Researcher: The target is bS16, a protein of the bacterial small ribosomal subunit. The site spans strands, loops and a helical stretch, and the starting design is a 72-residue minibinder.

Target sequence: MAVVIRLSRKGQKKRPFYRLVAAEKGSKRDGRFLEILGTYNPMLEEEKENLPKISLKEDRIQYWLGNGALPTKVARSVIFKGSETLKKEITETENARIEKKRAKRKARAAKQKSAA

Starting binder: DVSEEYWDRAVEDIYEIVMDIAKKEKLTLKIVKKVIKDYLKNEAPDIDLSDFEIKALTYLIYPLVIHEMANQ

How do they meet?

Modeller: The binder's first helix faces the target's Arg6, Arg9 and Thr72 to Val74. Its third helix runs from the target's Pro16 and Met43, past Tyr18 and Tyr40, to Lys81. All structures and outcomes here are computed, and none is measured.

Researcher: What does the binder mutation Ala56Val do, in the third helix?

Modeller: Predicted affinity increases, and this becomes the running best. Valine keeps alanine's contacts with the target's Pro16 and Met43 and also reaches Tyr18. The binder's Leu60 gains contact with target Pro42 and a backbone hydrogen bond to Tyr40. The extra methyl groups probably fill this nonpolar patch better.

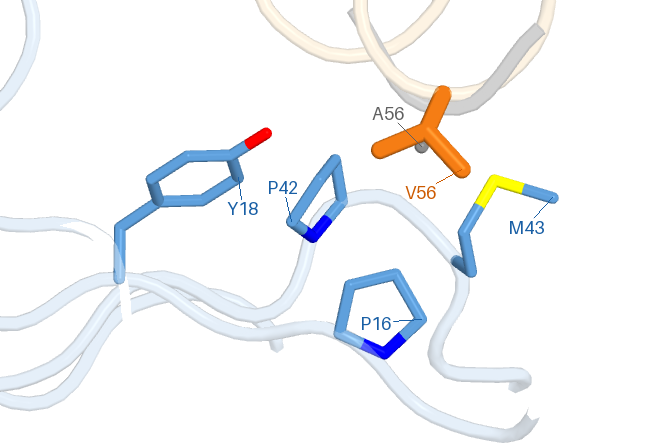
Ala56Val, with the old side chain gray, the new one orange, and target Pro16, Tyr18, Pro42 and Met43 blue. Only one of the repeated predictions is pictured each time, with dashes for its possible hydrogen bonds; the description keeps to bonds found in a majority of the models.

Researcher: And Glu12Met, in the first helix?

Modeller: It is strongly disfavored by the calculation. Glutamate hydrogen-bonds to the target's Thr72 and to the backbone of Lys73 and Val74. Methionine touches those last two residues but makes none of the bonds, probably leaving backbone groups without a partner.

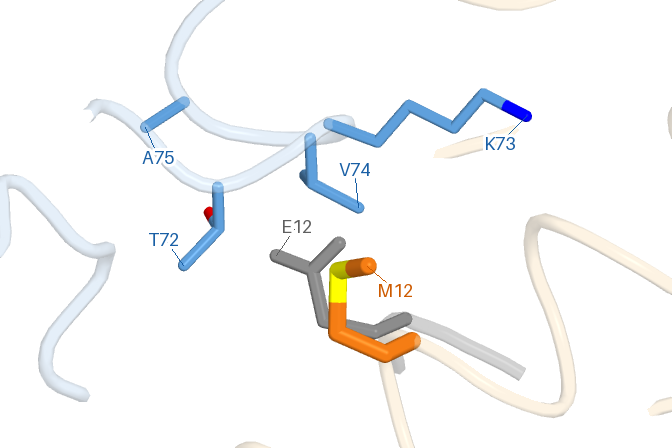
Glu12Met beside target Thr72, Lys73 and Val74.

Researcher: What about Glu5Pro/Leu64Pro?

Modeller: The predicted effect is strongly negative. Leu64 lies against the target's Tyr40, Ser77, Val78 and Lys81, whereas proline meets only Lys73 and Ser77 in a shifted pose. Position 5 gives up contact with target Arg29. Proline lacks the amide hydrogen a helix needs, so either mutation could distort the binder.

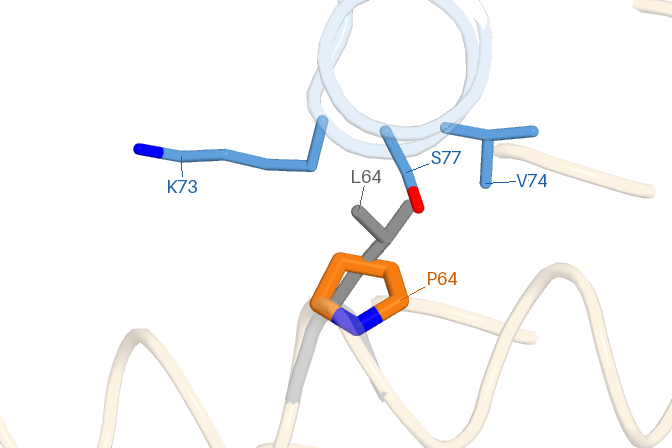
Leu64Pro near target Lys73, Val74 and Ser77, with the old binder laid onto the new pose.

Researcher: How does Glu12Asp/Phe52Tyr fare?

Modeller: It outperforms the running best in silico, and both mutations are carried forward. Aspartate drops the hydrogen bond to the target's Thr72 but keeps those to the Lys73 and Val74 backbone, so a shorter carboxylate seems sufficient. In the third helix, Tyr52 retains contact with target Pro16 and adds Lys14. Neither mutation can be credited separately.

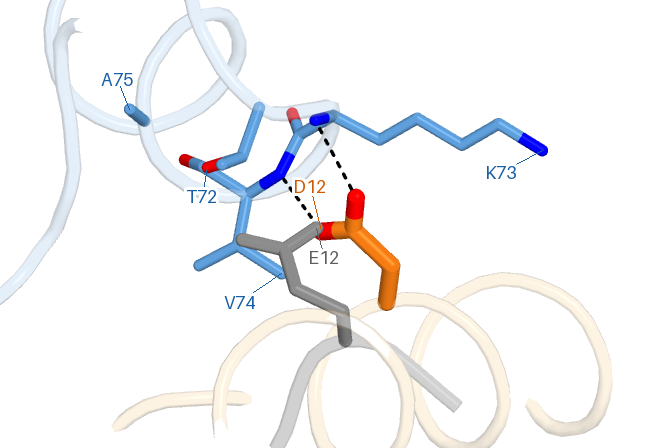
Glu12Asp beside target Thr72, Lys73 and Val74.

Researcher: What happens with Tyr15Ile/Leu60Ile?

Modeller: The pair is predicted to be highly deleterious, with no reliable placement of the binder. Tyr15 normally rests against the target's Val74 and hydrogen-bonds to Ser77, while Leu60 sits among Leu7, Tyr18, Tyr40 and Pro42. Isoleucine cannot supply tyrosine's hydroxyl and branches differently from leucine, so either could be responsible.

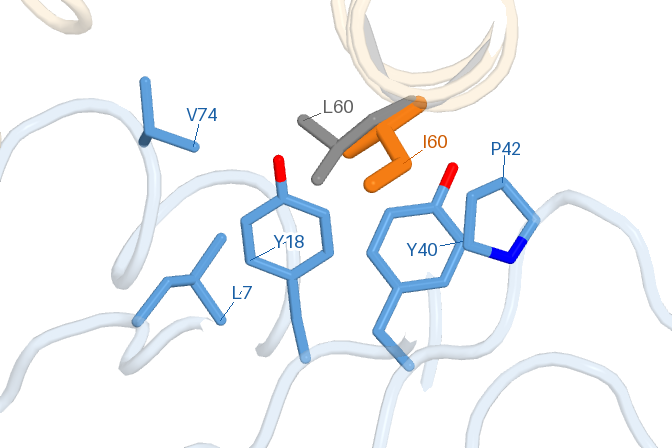
Leu60Ile among target Leu7, Tyr18, Tyr40 and Pro42, with the variant laid onto the earlier design's pose.

Researcher: And Tyr15Arg/Leu49Ile?

Modeller: Predicted affinity decreases sharply, and the pose is again uncertain. Flexible, charged arginine may be a poor substitute for a ring against the target's Val74. However, the binder's loop residue Leu49, which only grazes target Arg9, changes too.

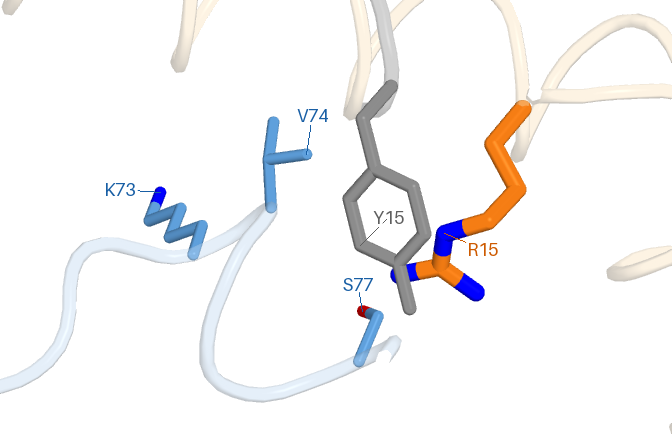
Tyr15Arg near target Lys73, Val74 and Ser77.

Researcher: What does Glu4Tyr/Asp8Tyr do to the first helix?

Modeller: That variant underperforms badly in silico. Both acids form salt bridges with the target's Arg6. Tyr8 still touches that arginine and Tyr4 meets target Asp30, but both bridges disappear. Losing all the charge pairing there while adding bulk is a plausible cause.

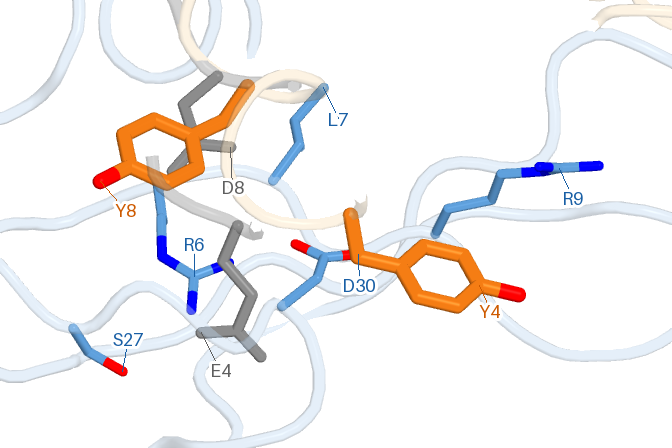
Glu4Tyr/Asp8Tyr near target Arg6, Arg9 and Asp30, with the old binder laid onto the new pose.

Researcher: How about Leu57Glu/Leu60Val, in the third helix?

Modeller: The calculation disfavors it heavily. Leu57 hardly reaches the target's Tyr18, whereas glutamate hydrogen-bonds to it and forms a salt bridge with Arg9. Val60 loses target Leu7 but keeps leucine's other partners. The new polar contacts may not repay the cost of taking a carboxylate out of water.

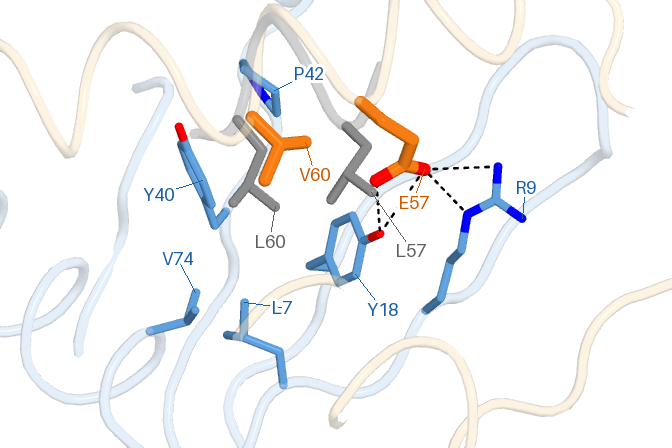
Leu57Glu/Leu60Val near target Leu7, Arg9, Tyr18 and Tyr40.

Researcher: What is the outcome for Asp12Tyr?

Modeller: The predicted effect is strongly negative, and no dependable pose emerges. A bulky ring presumably cannot reproduce aspartate's hydrogen bonds to the target backbone at Lys73 and Val74, which fits the methionine result.

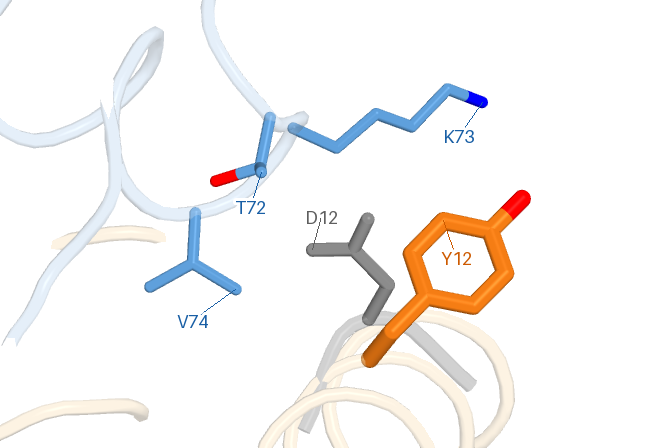
Asp12Tyr beside target Thr72, Lys73 and Val74.

Researcher: And Trp7Asp/Leu60Met?

Modeller: Predicted affinity decreases. Asp7 still touches the target's Arg9, though without a salt bridge, and Met60 keeps leucine's partners. The binder's Asp8 and Asp12 lose contact with target Thr72. Removing the aromatic surface beside the arginine may be costly, but methionine could also contribute.

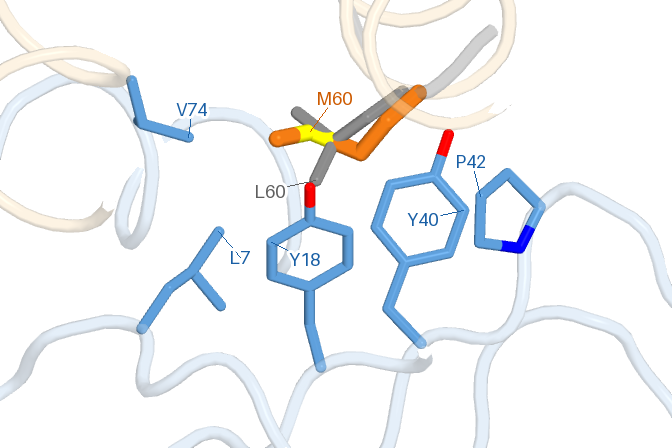
Leu60Met among target Leu7, Tyr18, Tyr40 and Pro42.

Researcher: What comes of Lys55Tyr/Val56Asn?

Modeller: It is predicted to be neutral, so the running best stands. Tyr55 settles against the target's Met43, which lysine only brushes, while Asn56 keeps Pro16 and lets go of Met43. The binder's Leu60 loses its backbone bond to target Tyr40. Gains and losses may be cancelling.

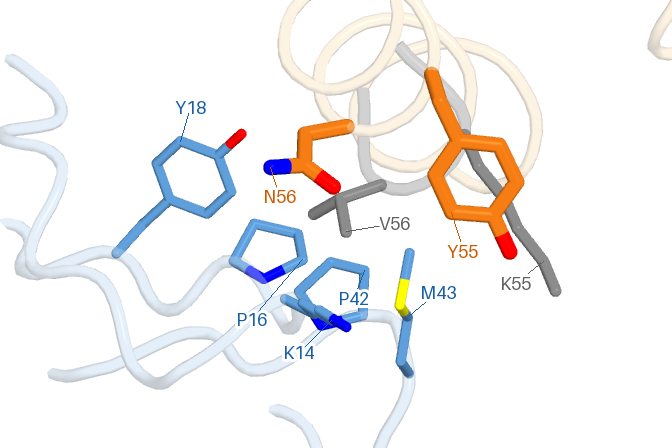
Lys55Tyr/Val56Asn near target Pro16, Pro42 and Met43.

Researcher: How does Asp12His/Leu57His compare?

Modeller: It underperforms in silico. His12 hydrogen-bonds to the target's Thr72 but loses the backbone bonds to Lys73 and Val74. His57 gains a hydrogen bond to target Tyr18, while the binder's Glu4 loses its salt bridge to Arg6. The backbone bonds again look important, although the two mutations are not separated.

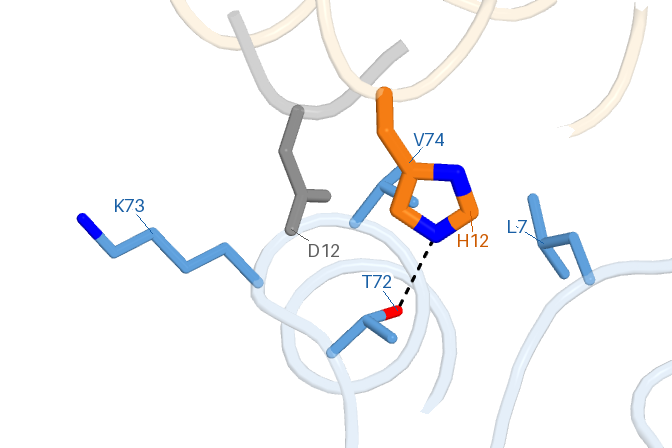
Asp12His beside target Thr72, Lys73 and Val74.

Researcher: What about Leu49Asn, in the binder's loop?

Modeller: It is predicted to be highly deleterious. Leucine hardly touches the target and asparagine makes no lasting contact, so local contacts don't explain the drop. The binder's Glu4 loses its salt bridge to target Arg6, hinting that Leu49 may help hold the binder's helices in position.

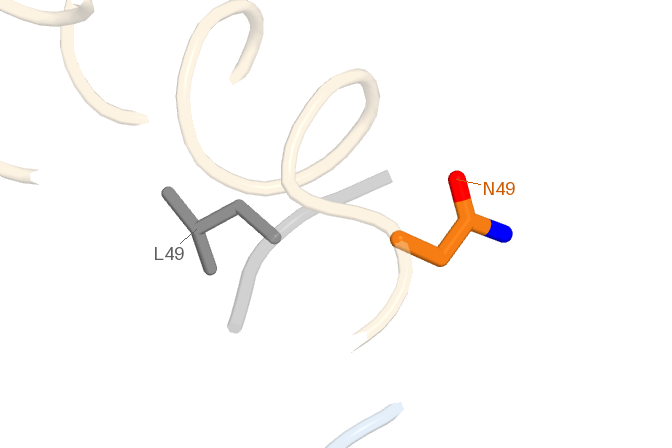
Leu49Asn, with the old binder laid onto the new pose and no target residue close enough to draw.

Researcher: And Glu5Arg/Leu64Phe?

Modeller: Predicted affinity decreases steeply, with no trustworthy pose. Glu5 hydrogen-bonds to the backbone of target Gly26, and arginine reverses its charge near a basic surface. Phenylalanine may be too large for leucine's space between the target's Tyr40, Ser77, Val78 and Lys81. Either could be the cause.

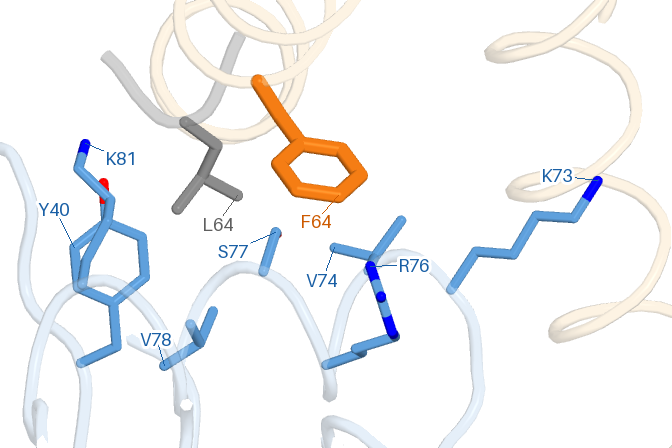
Leu64Phe among target Tyr40, Ser77, Val78 and Lys81.

Researcher: What does Trp7Phe/Asp8Asn give?

Modeller: The pair is favored by the calculation and becomes the running best. Phe7 contacts the target's Tyr18 as well as Arg9. Asn8 gives up the Arg6 salt bridge but hydrogen-bonds to the backbone of target Leu7. The binder's Glu4 now pairs with both arginines, which may make a second acid unnecessary. The mutations share the credit.

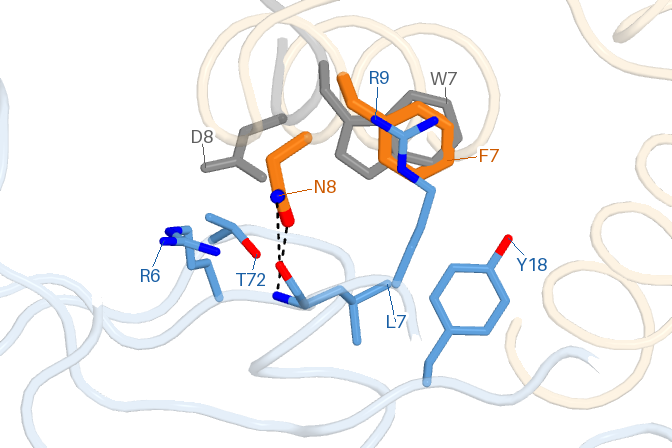
Trp7Phe/Asp8Asn near target Arg6, Leu7, Arg9 and Tyr18.

Researcher: What happens with Leu60Asn?

Modeller: The predicted effect is strongly negative. Asparagine keeps the same target neighbours, Tyr18, Tyr40 and Pro42, and the backbone hydrogen bond, though the binder's Lys55 and Val56 lose some contact. A polar amide probably pays heavily for burial among these rings.

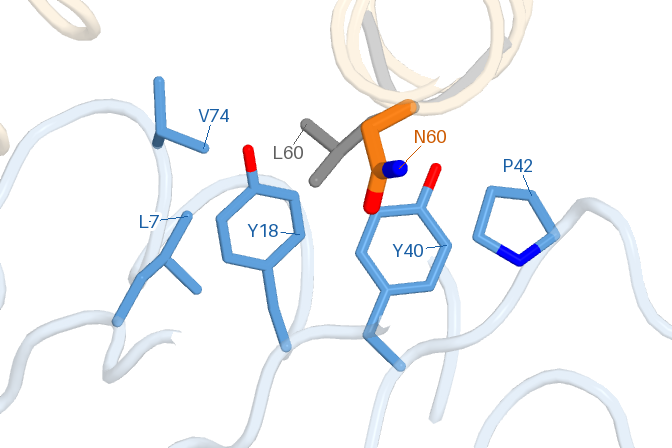
Leu60Asn among target Tyr18, Tyr40 and Pro42.

Researcher: And Leu60Val?

Modeller: Predicted affinity is essentially unchanged, and leucine stays. Valine meets the same target residues and keeps the backbone bond to Tyr40, suggesting that nonpolar character matters more than exact length. This also points to Leu57Glu as the likelier problem in the earlier pair, although the surrounding design has since changed.

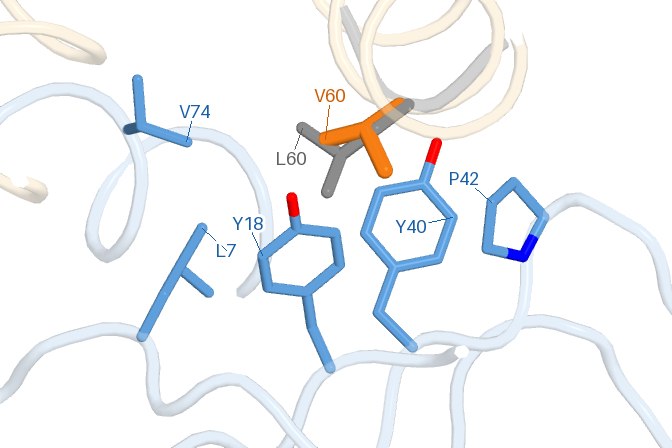
Leu60Val among target Tyr18, Tyr40 and Pro42.

Researcher: How does Tyr59Arg/Pro63Glu fare?

Modeller: It is predicted to be neutral and is not carried forward. Arg59 keeps contact with the target's Met43 and adds Pro42. Where proline makes only glancing contact, Glu63 hydrogen-bonds to target Tyr40 and forms a salt bridge with target Lys53. The binder's Leu60 and Asn71 lose their hydrogen bonds to target Tyr40 and Lys87, perhaps offsetting those gains.

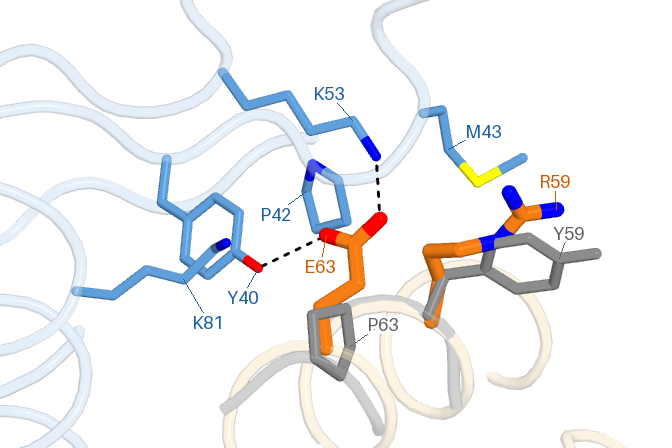
Tyr59Arg/Pro63Glu near target Tyr40, Pro42, Met43 and Lys53.

Researcher: Which design is best overall?

Modeller: The one carrying Trp7Phe/Asp8Asn/Glu12Asp/Phe52Tyr/Ala56Val. It far outperforms the starting design in silico, and its interface is predicted with confidence.

Final binder: DVSEEYFNRAVDDIYEIVMDIAKKEKLTLKIVKKVIKDYLKNEAPDIDLSDYEIKVLTYLIYPLVIHEMANQ

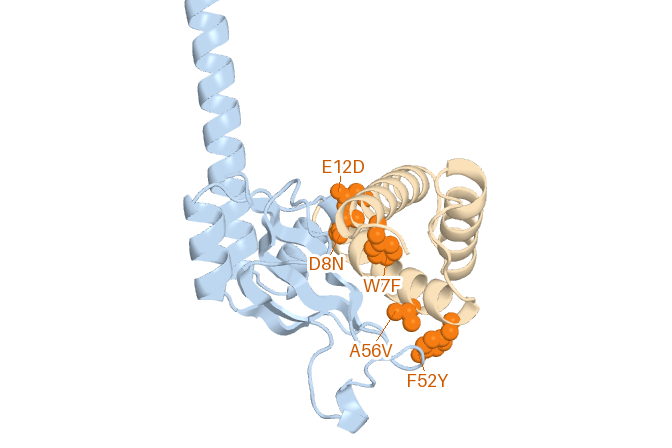
The whole final complex, with the target pale blue, the binder pale orange and side chains that differ from the start as orange spheres.

Researcher: What does this target want from a binder?

Modeller: In the binder's first helix, the predictions favor a carboxylate at position 12, facing the target backbone at Lys73 and Val74. They also favor an acid at 4 for the target's Arg6 and Arg9, phenylalanine at 7 together with asparagine at 8, and tyrosine at 15 against target Val74 and Ser77. The evidence for 4, 7, 8 and 15 comes from paired mutations.

In the third helix, they favor valine over alanine at 56, beside the target's Pro16 and Met43, and leucine or valine at 60, against Tyr18, Tyr40 and Pro42. Tyr52 and Leu64 flank this patch, again with only paired trials behind them, while positions 55, 59 and 63 seem more tolerant.

The predictions argue against methionine or rings at 12, asparagine at 49 or 60, and replacing both acids at 4 and 8 with tyrosine. Less certainly, they disfavor polar residues at 57 and proline or phenylalanine at 64. Extra salt bridges bring no reliable predicted gain if packing or backbone hydrogen bonds suffer.